The target was a coiled coil domain-containing protein from Gammaproteobacteria, possibly a single domain of it. Its site was largely helical, with leucines set among charged and polar side chains, and the binder was a 63-residue minibinder. Binding was never measured; all structures and outcomes described here were computed.

Target sequence: MVDVDAYQKKLSAQLNEWKAQTEQLKARAEGAGADLQLELNKQIENLKGLQADAHSKFEEMRNAGEEKANELKSMVDGMVGEIGDTLKSLGSRLKK

Starting binder: STYLEEAAEIAEKAEKAAEEGNKEETERLAVEGLRVLNKEENRGSKTGLSVTIRLIIAGLILQ

Co-folded model of the target and the binder:
């Protein structure tokens, strides 16, 4: 059974980490050309959209039966794991 | 998907250009790859986001 309160805290912390790392990208991109800055802004907006989608799926999970909640958790866990690992690598490689 | 594959190929080229220190080529390829990826319906998937991050890293690492 999904522990909704614990999962909510985990999800919120990861999404906040994503947001912080994408803002660091935006700051580093200030030295880049205009076209790269535009494409990065589009990707930041895509991440904000994914954050909203994850929040919406979390609210669905709160109202769903156990089977649906497990499906939604699995979907969000996949996104969180892949993005988190990649963004940690990004922060490490770009901190200079 | 064809757009995901195309963007991944561009990411590989951008990463090689970055290793060679070619700032202008790396930035050009990162922009090209991100534009191709923008056409992809599944760009928010695990694979799409991974390729997106690779292109961002390549485009910014020499800046």
């Amino acid at each position: 059974m999904v522990d909704v309160d614990a999962y909510q805290k985990k999800l919120s912390a990861q999404l906040n980490e994503w947001k912080a790392q994408t803002e660091q990208l935006k700051a580093r991109a200030e030295g880049a050309g205009a076209d790269l800055q535009l494409e990065l802004n589009k990707q930041i907006e895509n991440l904000k959209g994914l954050q909203a989608d994850a929040h919406s799926k979390f609210e669905e999970m709160r109202n769903a039966g156990e089977e649906k909640a497990n499906e939604l958790k699995s979907m969000v866990d996949g996104m969180v794991g892949e993005i988190g690992d990649t963004l940690k690598s990004l922060g490490s490689r770009l901190k200079k | 998907s064809t757009y995901l594959e195309e963007a991944a190929e561009i990411a590989e080229k951008a990463e090689k250009a970055a290793e060679e220190g070619n700032k202008e080529e790396t930035e050009r390829l990162a922009v090209e790859g991100l534009r191709v990826l923008n056409k992809e319906e599944n760009r928010g998937s695990k694979t799409g986001l991974s390729v997106t991050i690779r292109l961002i890293i390549a485009g910014l690492i020499l800046q």

In the starting model, binder helix 2 ran along the target from Gly33 to Gln43, with its Arg35 forming salt bridges to target Asp35 and Glu39. Helix 3 presented a mostly aliphatic face to target Leu40, Leu50, Leu90 and Leu94. Each variant was compared with the baseline, the best design up to that point.

As a result of Lys46Asn, in helix 3, predicted affinity decreased sharply. The lysine had rested against target Glu82, and without it no reliable binding arrangement emerged. Losing a positive charge beside that carboxylate may have contributed.

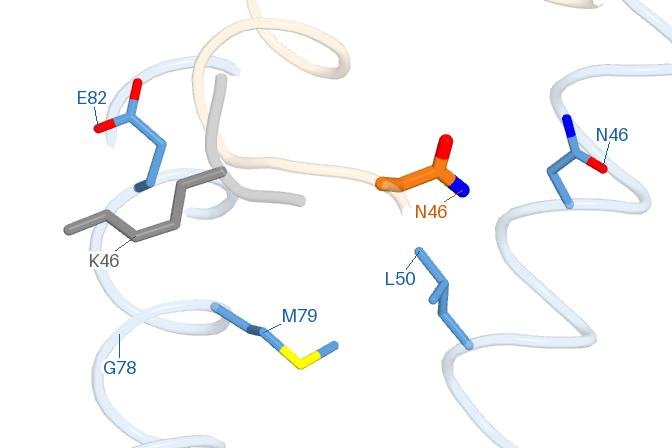
Lys46Asn near target Asn46, Leu50 and Glu82, with the old side chain gray, the new one orange and target residues blue. Throughout, dashed lines are the polar contacts of just the one model drawn; the text goes by what most predictions agree on, which may be fewer bonds.

For Ile57Ala, also in helix 3, the computed call was far better, and this variant became the baseline. Isoleucine had touched target Leu90 and Arg93, whereas alanine kept only Arg93. Elsewhere, binder Leu49 gained contact with target Glu82, and binder Ile61 with target Lys96, suggesting that the smaller side chain let the helix settle more favorably.

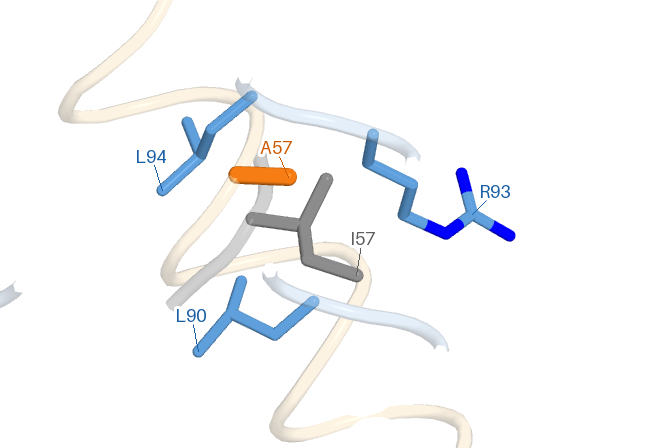
Ile57Ala beside target Leu90, Arg93 and Leu94.

Lys46Asn, repeated on the Ala57 baseline, appeared to be a large loss for predicted binding. The lysine had only grazed target Glu82, and the asparagine grazed the target's own Asn46. Contacts shifted elsewhere, forming with target Lys42, Leu87 and Leu25 while binder Leu49, Ile53 and Ile56 lost target Glu82, Ser89 and Gln43, respectively. The lysine may therefore have helped to position the binder.

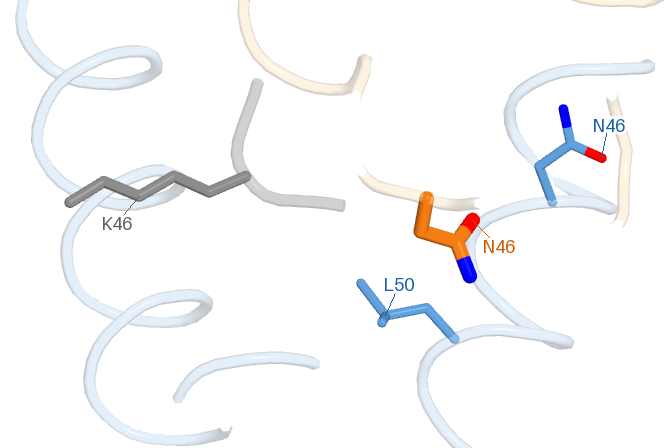
Lys46Asn on the Ala57 baseline, with target Asn46 and Leu50.

With Ile56Leu, in helix 3, modelled affinity toward the target was lost to a clear degree. Both isomers lay against target Leu40, Gln43 and Leu90, but binder Leu60, one turn away, no longer packed against target Arg28. Moving the side-chain branch may have disturbed the neighboring fit.

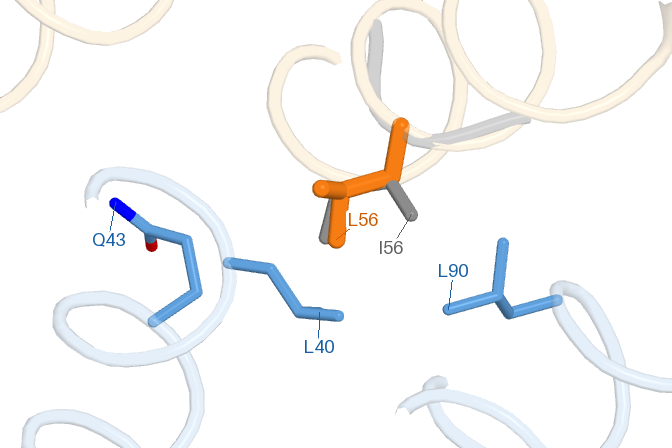
Ile56Leu among target Leu40, Gln43 and Leu90.

Computationally, the binder carrying Ile61Val, at the end of helix 3, bound comparably to the baseline, and Ile61 was retained. Valine preserved the backbone hydrogen bond to target Arg28 but gave up packing against Leu94 and Lys96, contacts that seemed dispensable in this variant.

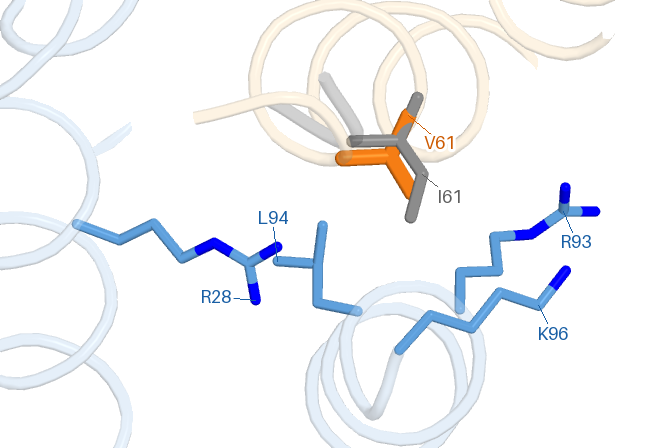
Ile61Val with target Arg28, Leu94 and Lys96.

Per the model, Ile61Leu probably lowered affinity greatly. Where isoleucine had engaged target Arg28, Leu94 and Lys96, the leucine variant could not be placed with confidence. Since valine had been tolerated, branching at the beta carbon appeared to matter more than hydrophobic volume.

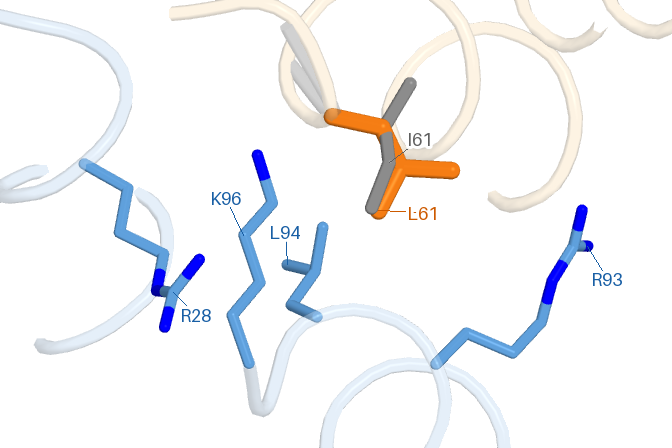
Ile61Leu with target Arg28, Leu94 and Lys96.

As a result of Ala30Phe, in helix 2, expected affinity fell steeply. Alanine had just brushed target Leu36, and phenylalanine left the complex poorly defined, perhaps because the gap was too narrow for a ring.

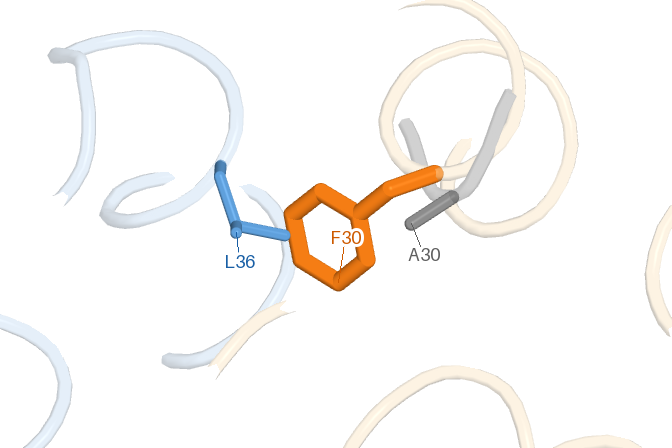
Ala30Phe next to target Leu36.

The predicted verdict on Leu34Gln, one turn along helix 2, was far worse. Leucine had lain against target Glu39 and Gln43, whereas glutamine gave no dependable complex. Although those target residues have polar tips, their methylene groups offer a nonpolar surface that probably suited leucine better than an amide.

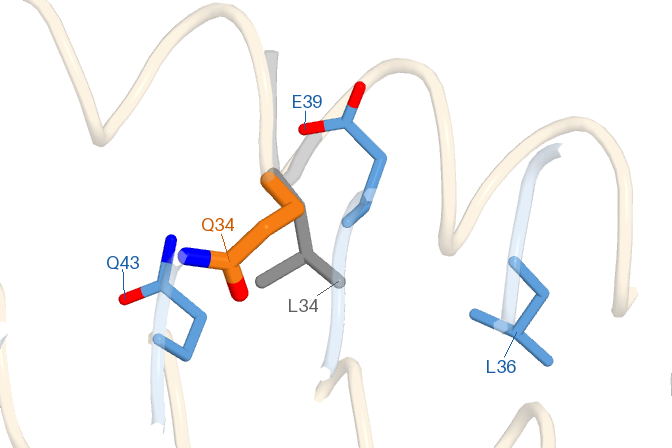
Leu34Gln alongside target Leu36, Glu39 and Gln43.

Ala57Tyr read as a major loss for modelled binding. Alanine had fitted against target Arg93, but with tyrosine the binder had no convincing placement. Together with alanine's advantage over isoleucine, this implied that there was little room here.

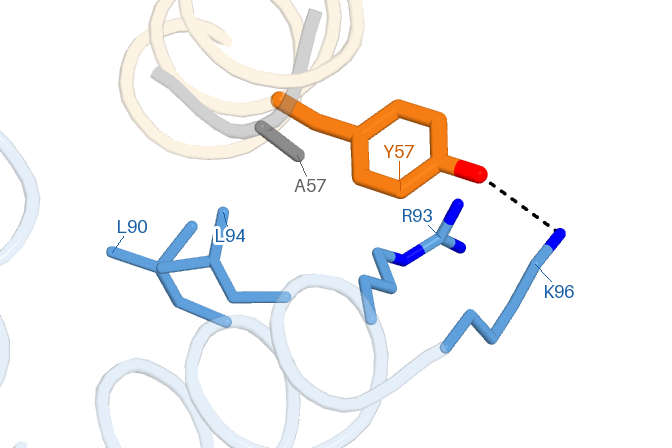
Ala57Tyr with target Leu90, Arg93, Leu94 and Lys96.

Through Thr52Tyr, in helix 3, predicted affinity toward the target was reduced. Tyrosine kept threonine's contact with target Gln43, but binder Asn38 lost its hydrogen bond to that residue, and binder Ile53 and Ile61 parted from target Ser89 and Lys96. The rigid ring apparently unsettled the interface without finding a new partner.

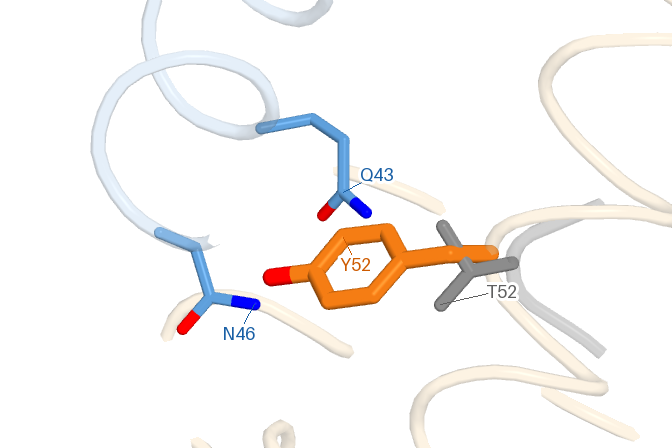
Thr52Tyr near target Gln43 and Asn46.

Computationally, the binder carrying Ile53Thr bound more favorably than the baseline, and Thr53 was carried forward with Ala57. This helix 3 position kept target Ser89 and Leu90 while relinquishing Thr86. Threonine, smaller and bearing both a methyl and a hydroxyl group, may have better matched this partly polar patch, although no new hydrogen bond was evident.

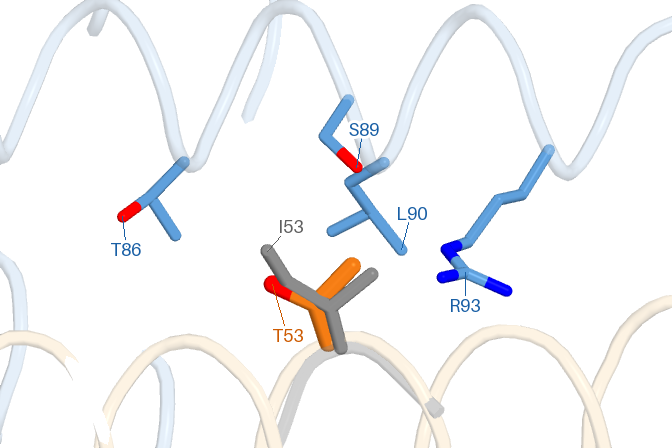
Ile53Thr facing target Thr86, Ser89, Leu90 and Arg93.

According to the model, Ile61Ala probably lowered affinity. Isoleucine had packed against target Leu94, whereas alanine merely skimmed Arg28. Binder Leu60 gained target Leu40, but the salt bridge from binder Glu15 to target Arg93 disappeared. The result again suggested a preference for a beta-branched side chain.

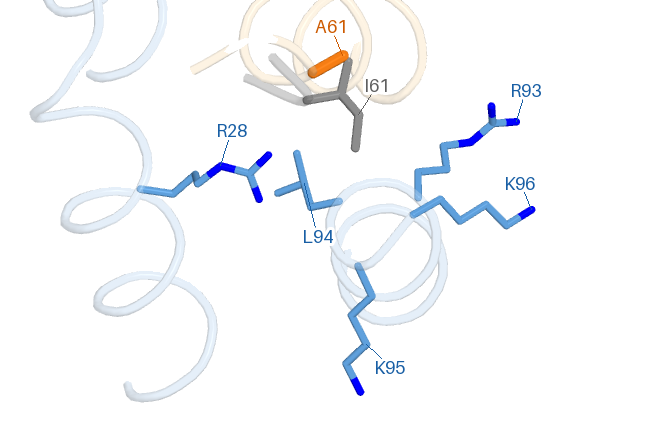
Ile61Ala with target Arg28, Arg93 and Leu94.

As a result of Leu60Tyr, late in helix 3, computed affinity dropped substantially. Leucine had bridged target Arg28, Ala29 and Leu94, and no trustworthy arrangement survived its replacement. The space between these residues was plausibly too confined for a phenol ring.

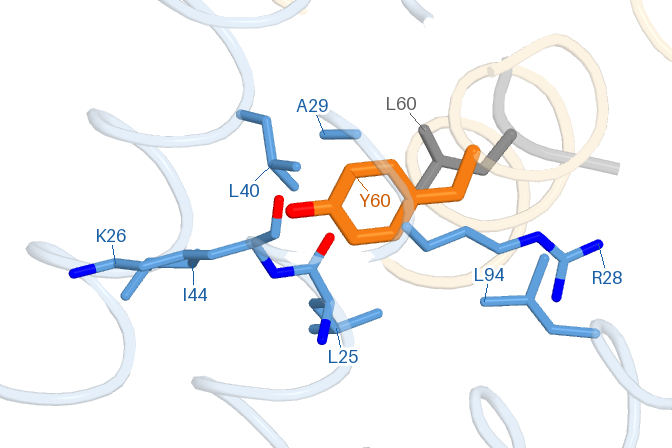
Leu60Tyr amid target Arg28, Ala29, Leu40 and Leu94.

For Thr53Tyr, also in helix 3, the model's call was far worse. Threonine had sat against target Ser89 and Leu90; tyrosine kept Leu90 but exchanged Ser89 for Thr86. Since threonine had also outperformed isoleucine, this patch seemed to suit a compact side chain.

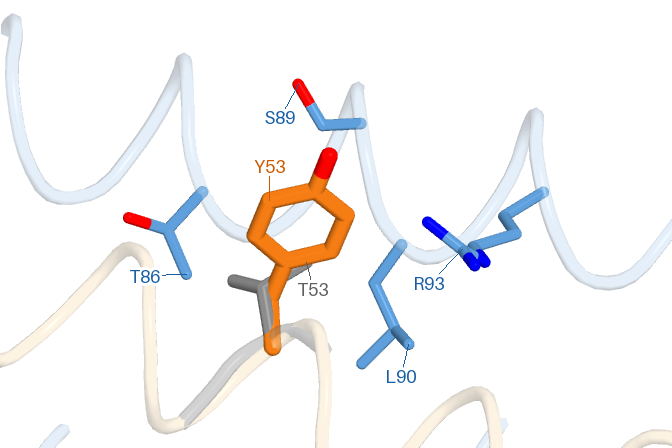
Thr53Tyr facing target Thr86, Ser89, Leu90 and Arg93.

Glu27Phe, in helix 2, amounted to a heavy loss for predicted binding. Glutamate had hydrogen-bonded to the backbone of target Gly33 and leaned on Leu36. A phenyl ring cannot supply that bond, which may explain why the variant's position was uncertain.

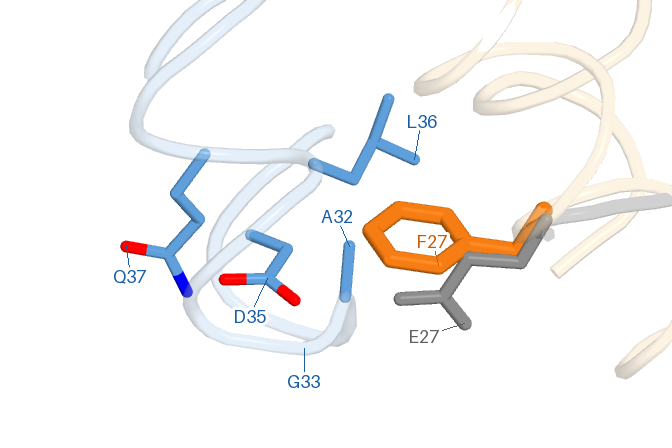
Glu27Phe near target Gly33, Asp35 and Leu36.

With Asn38Met, further along helix 2, much of the expected affinity toward the target was lost. The asparagine had formed hydrogen bonds with target Glu39 and Gln43, and methionine yielded no credible complex. An amide both donates and accepts hydrogen bonds, a role the thioether presumably could not fill.

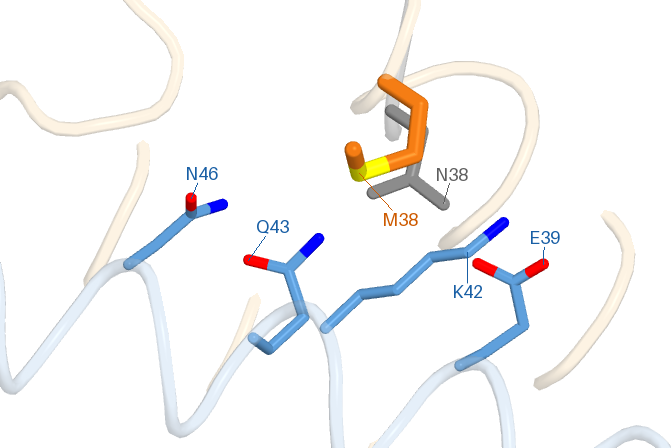
Asn38Met opposite target Glu39, Lys42, Gln43 and Asn46.

Computationally, the binder carrying Leu49Glu, in helix 3, bound far less favorably than the baseline. Leucine had met target Leu50, whereas the glutamate variant lacked a well-defined placement. A carboxylate would probably be disfavored both against that leucine and near target Glu82.

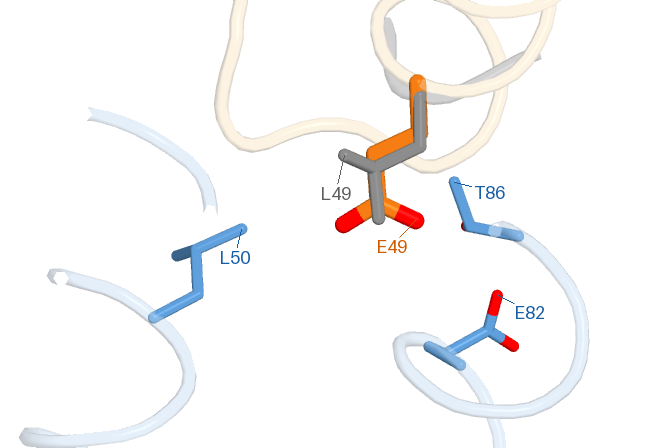
Leu49Glu beside target Leu50, Glu82 and Thr86.

Per the model, Arg54Leu probably lowered affinity by a wide margin. This helix 3 arginine had made only marginal contact with target Arg93, yet its replacement left no reliable complex. The contacts did not explain the result.

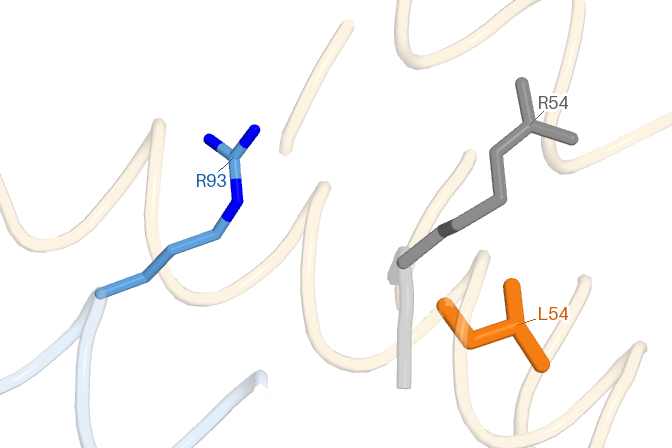
Arg54Leu next to target Arg93.

As a result of Thr52Met, predicted affinity increased, and the replacement was adopted into the baseline. Methionine maintained the contact with target Gln43 and also reached Leu47, while binder Thr53 gained target Arg93. The flexible, unbranched methionine chain seemed able to reach a hydrophobic surface that neither threonine nor tyrosine had engaged.

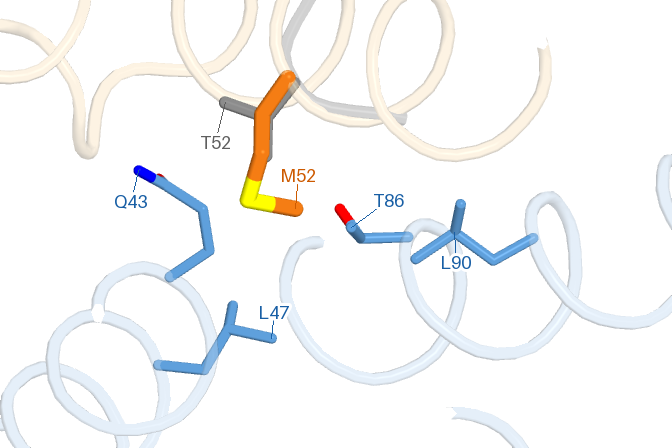
Thr52Met with target Gln43, Leu47, Thr86 and Leu90.

The best design overall thus combined Ile57Ala, Ile53Thr and Thr52Met. It had a confidently modelled interface and was predicted to bind far better than the starting binder.

Final binder: STYLEEAAEIAEKAEKAAEEGNKEETERLAVEGLRVLNKEENRGSKTGLSVMTRLIAAGLILQ

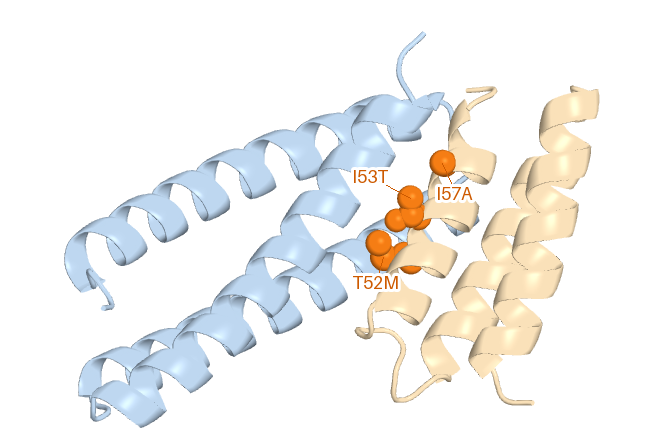
The final complex, with the target pale blue, the binder pale orange, and binder Met52, Thr53 and Ala57 as orange spheres.

Taken together, the predictions favored a closely fitted, mostly aliphatic face on binder helix 3. Leu49 and the flexible Met52 covered target Leu50 and Leu47, Ile56 spanned target Leu40 and Leu90, and Leu60 sat between target Ala29 and Leu94. Small side chains were preferred opposite target Leu90 and Arg93, namely threonine at binder position 53 and alanine at 57, while position 61 accepted either isoleucine or valine. On helix 2, the predictions favored hydrogen-bonding side chains at Glu27 and Asn38, with nonpolar Leu34 between them. Binder Val31, Arg35 and Gln63 also contacted the target but were never varied.

The predictions disfavored aromatic residues at binder positions 27, 30, 52, 53, 57 and 60, glutamine at 34, a negative charge at 49, leucine at 56 or 61, and alanine at 61. They also favored keeping the basic binder residues Lys46 and Arg54, modest as their direct contacts were.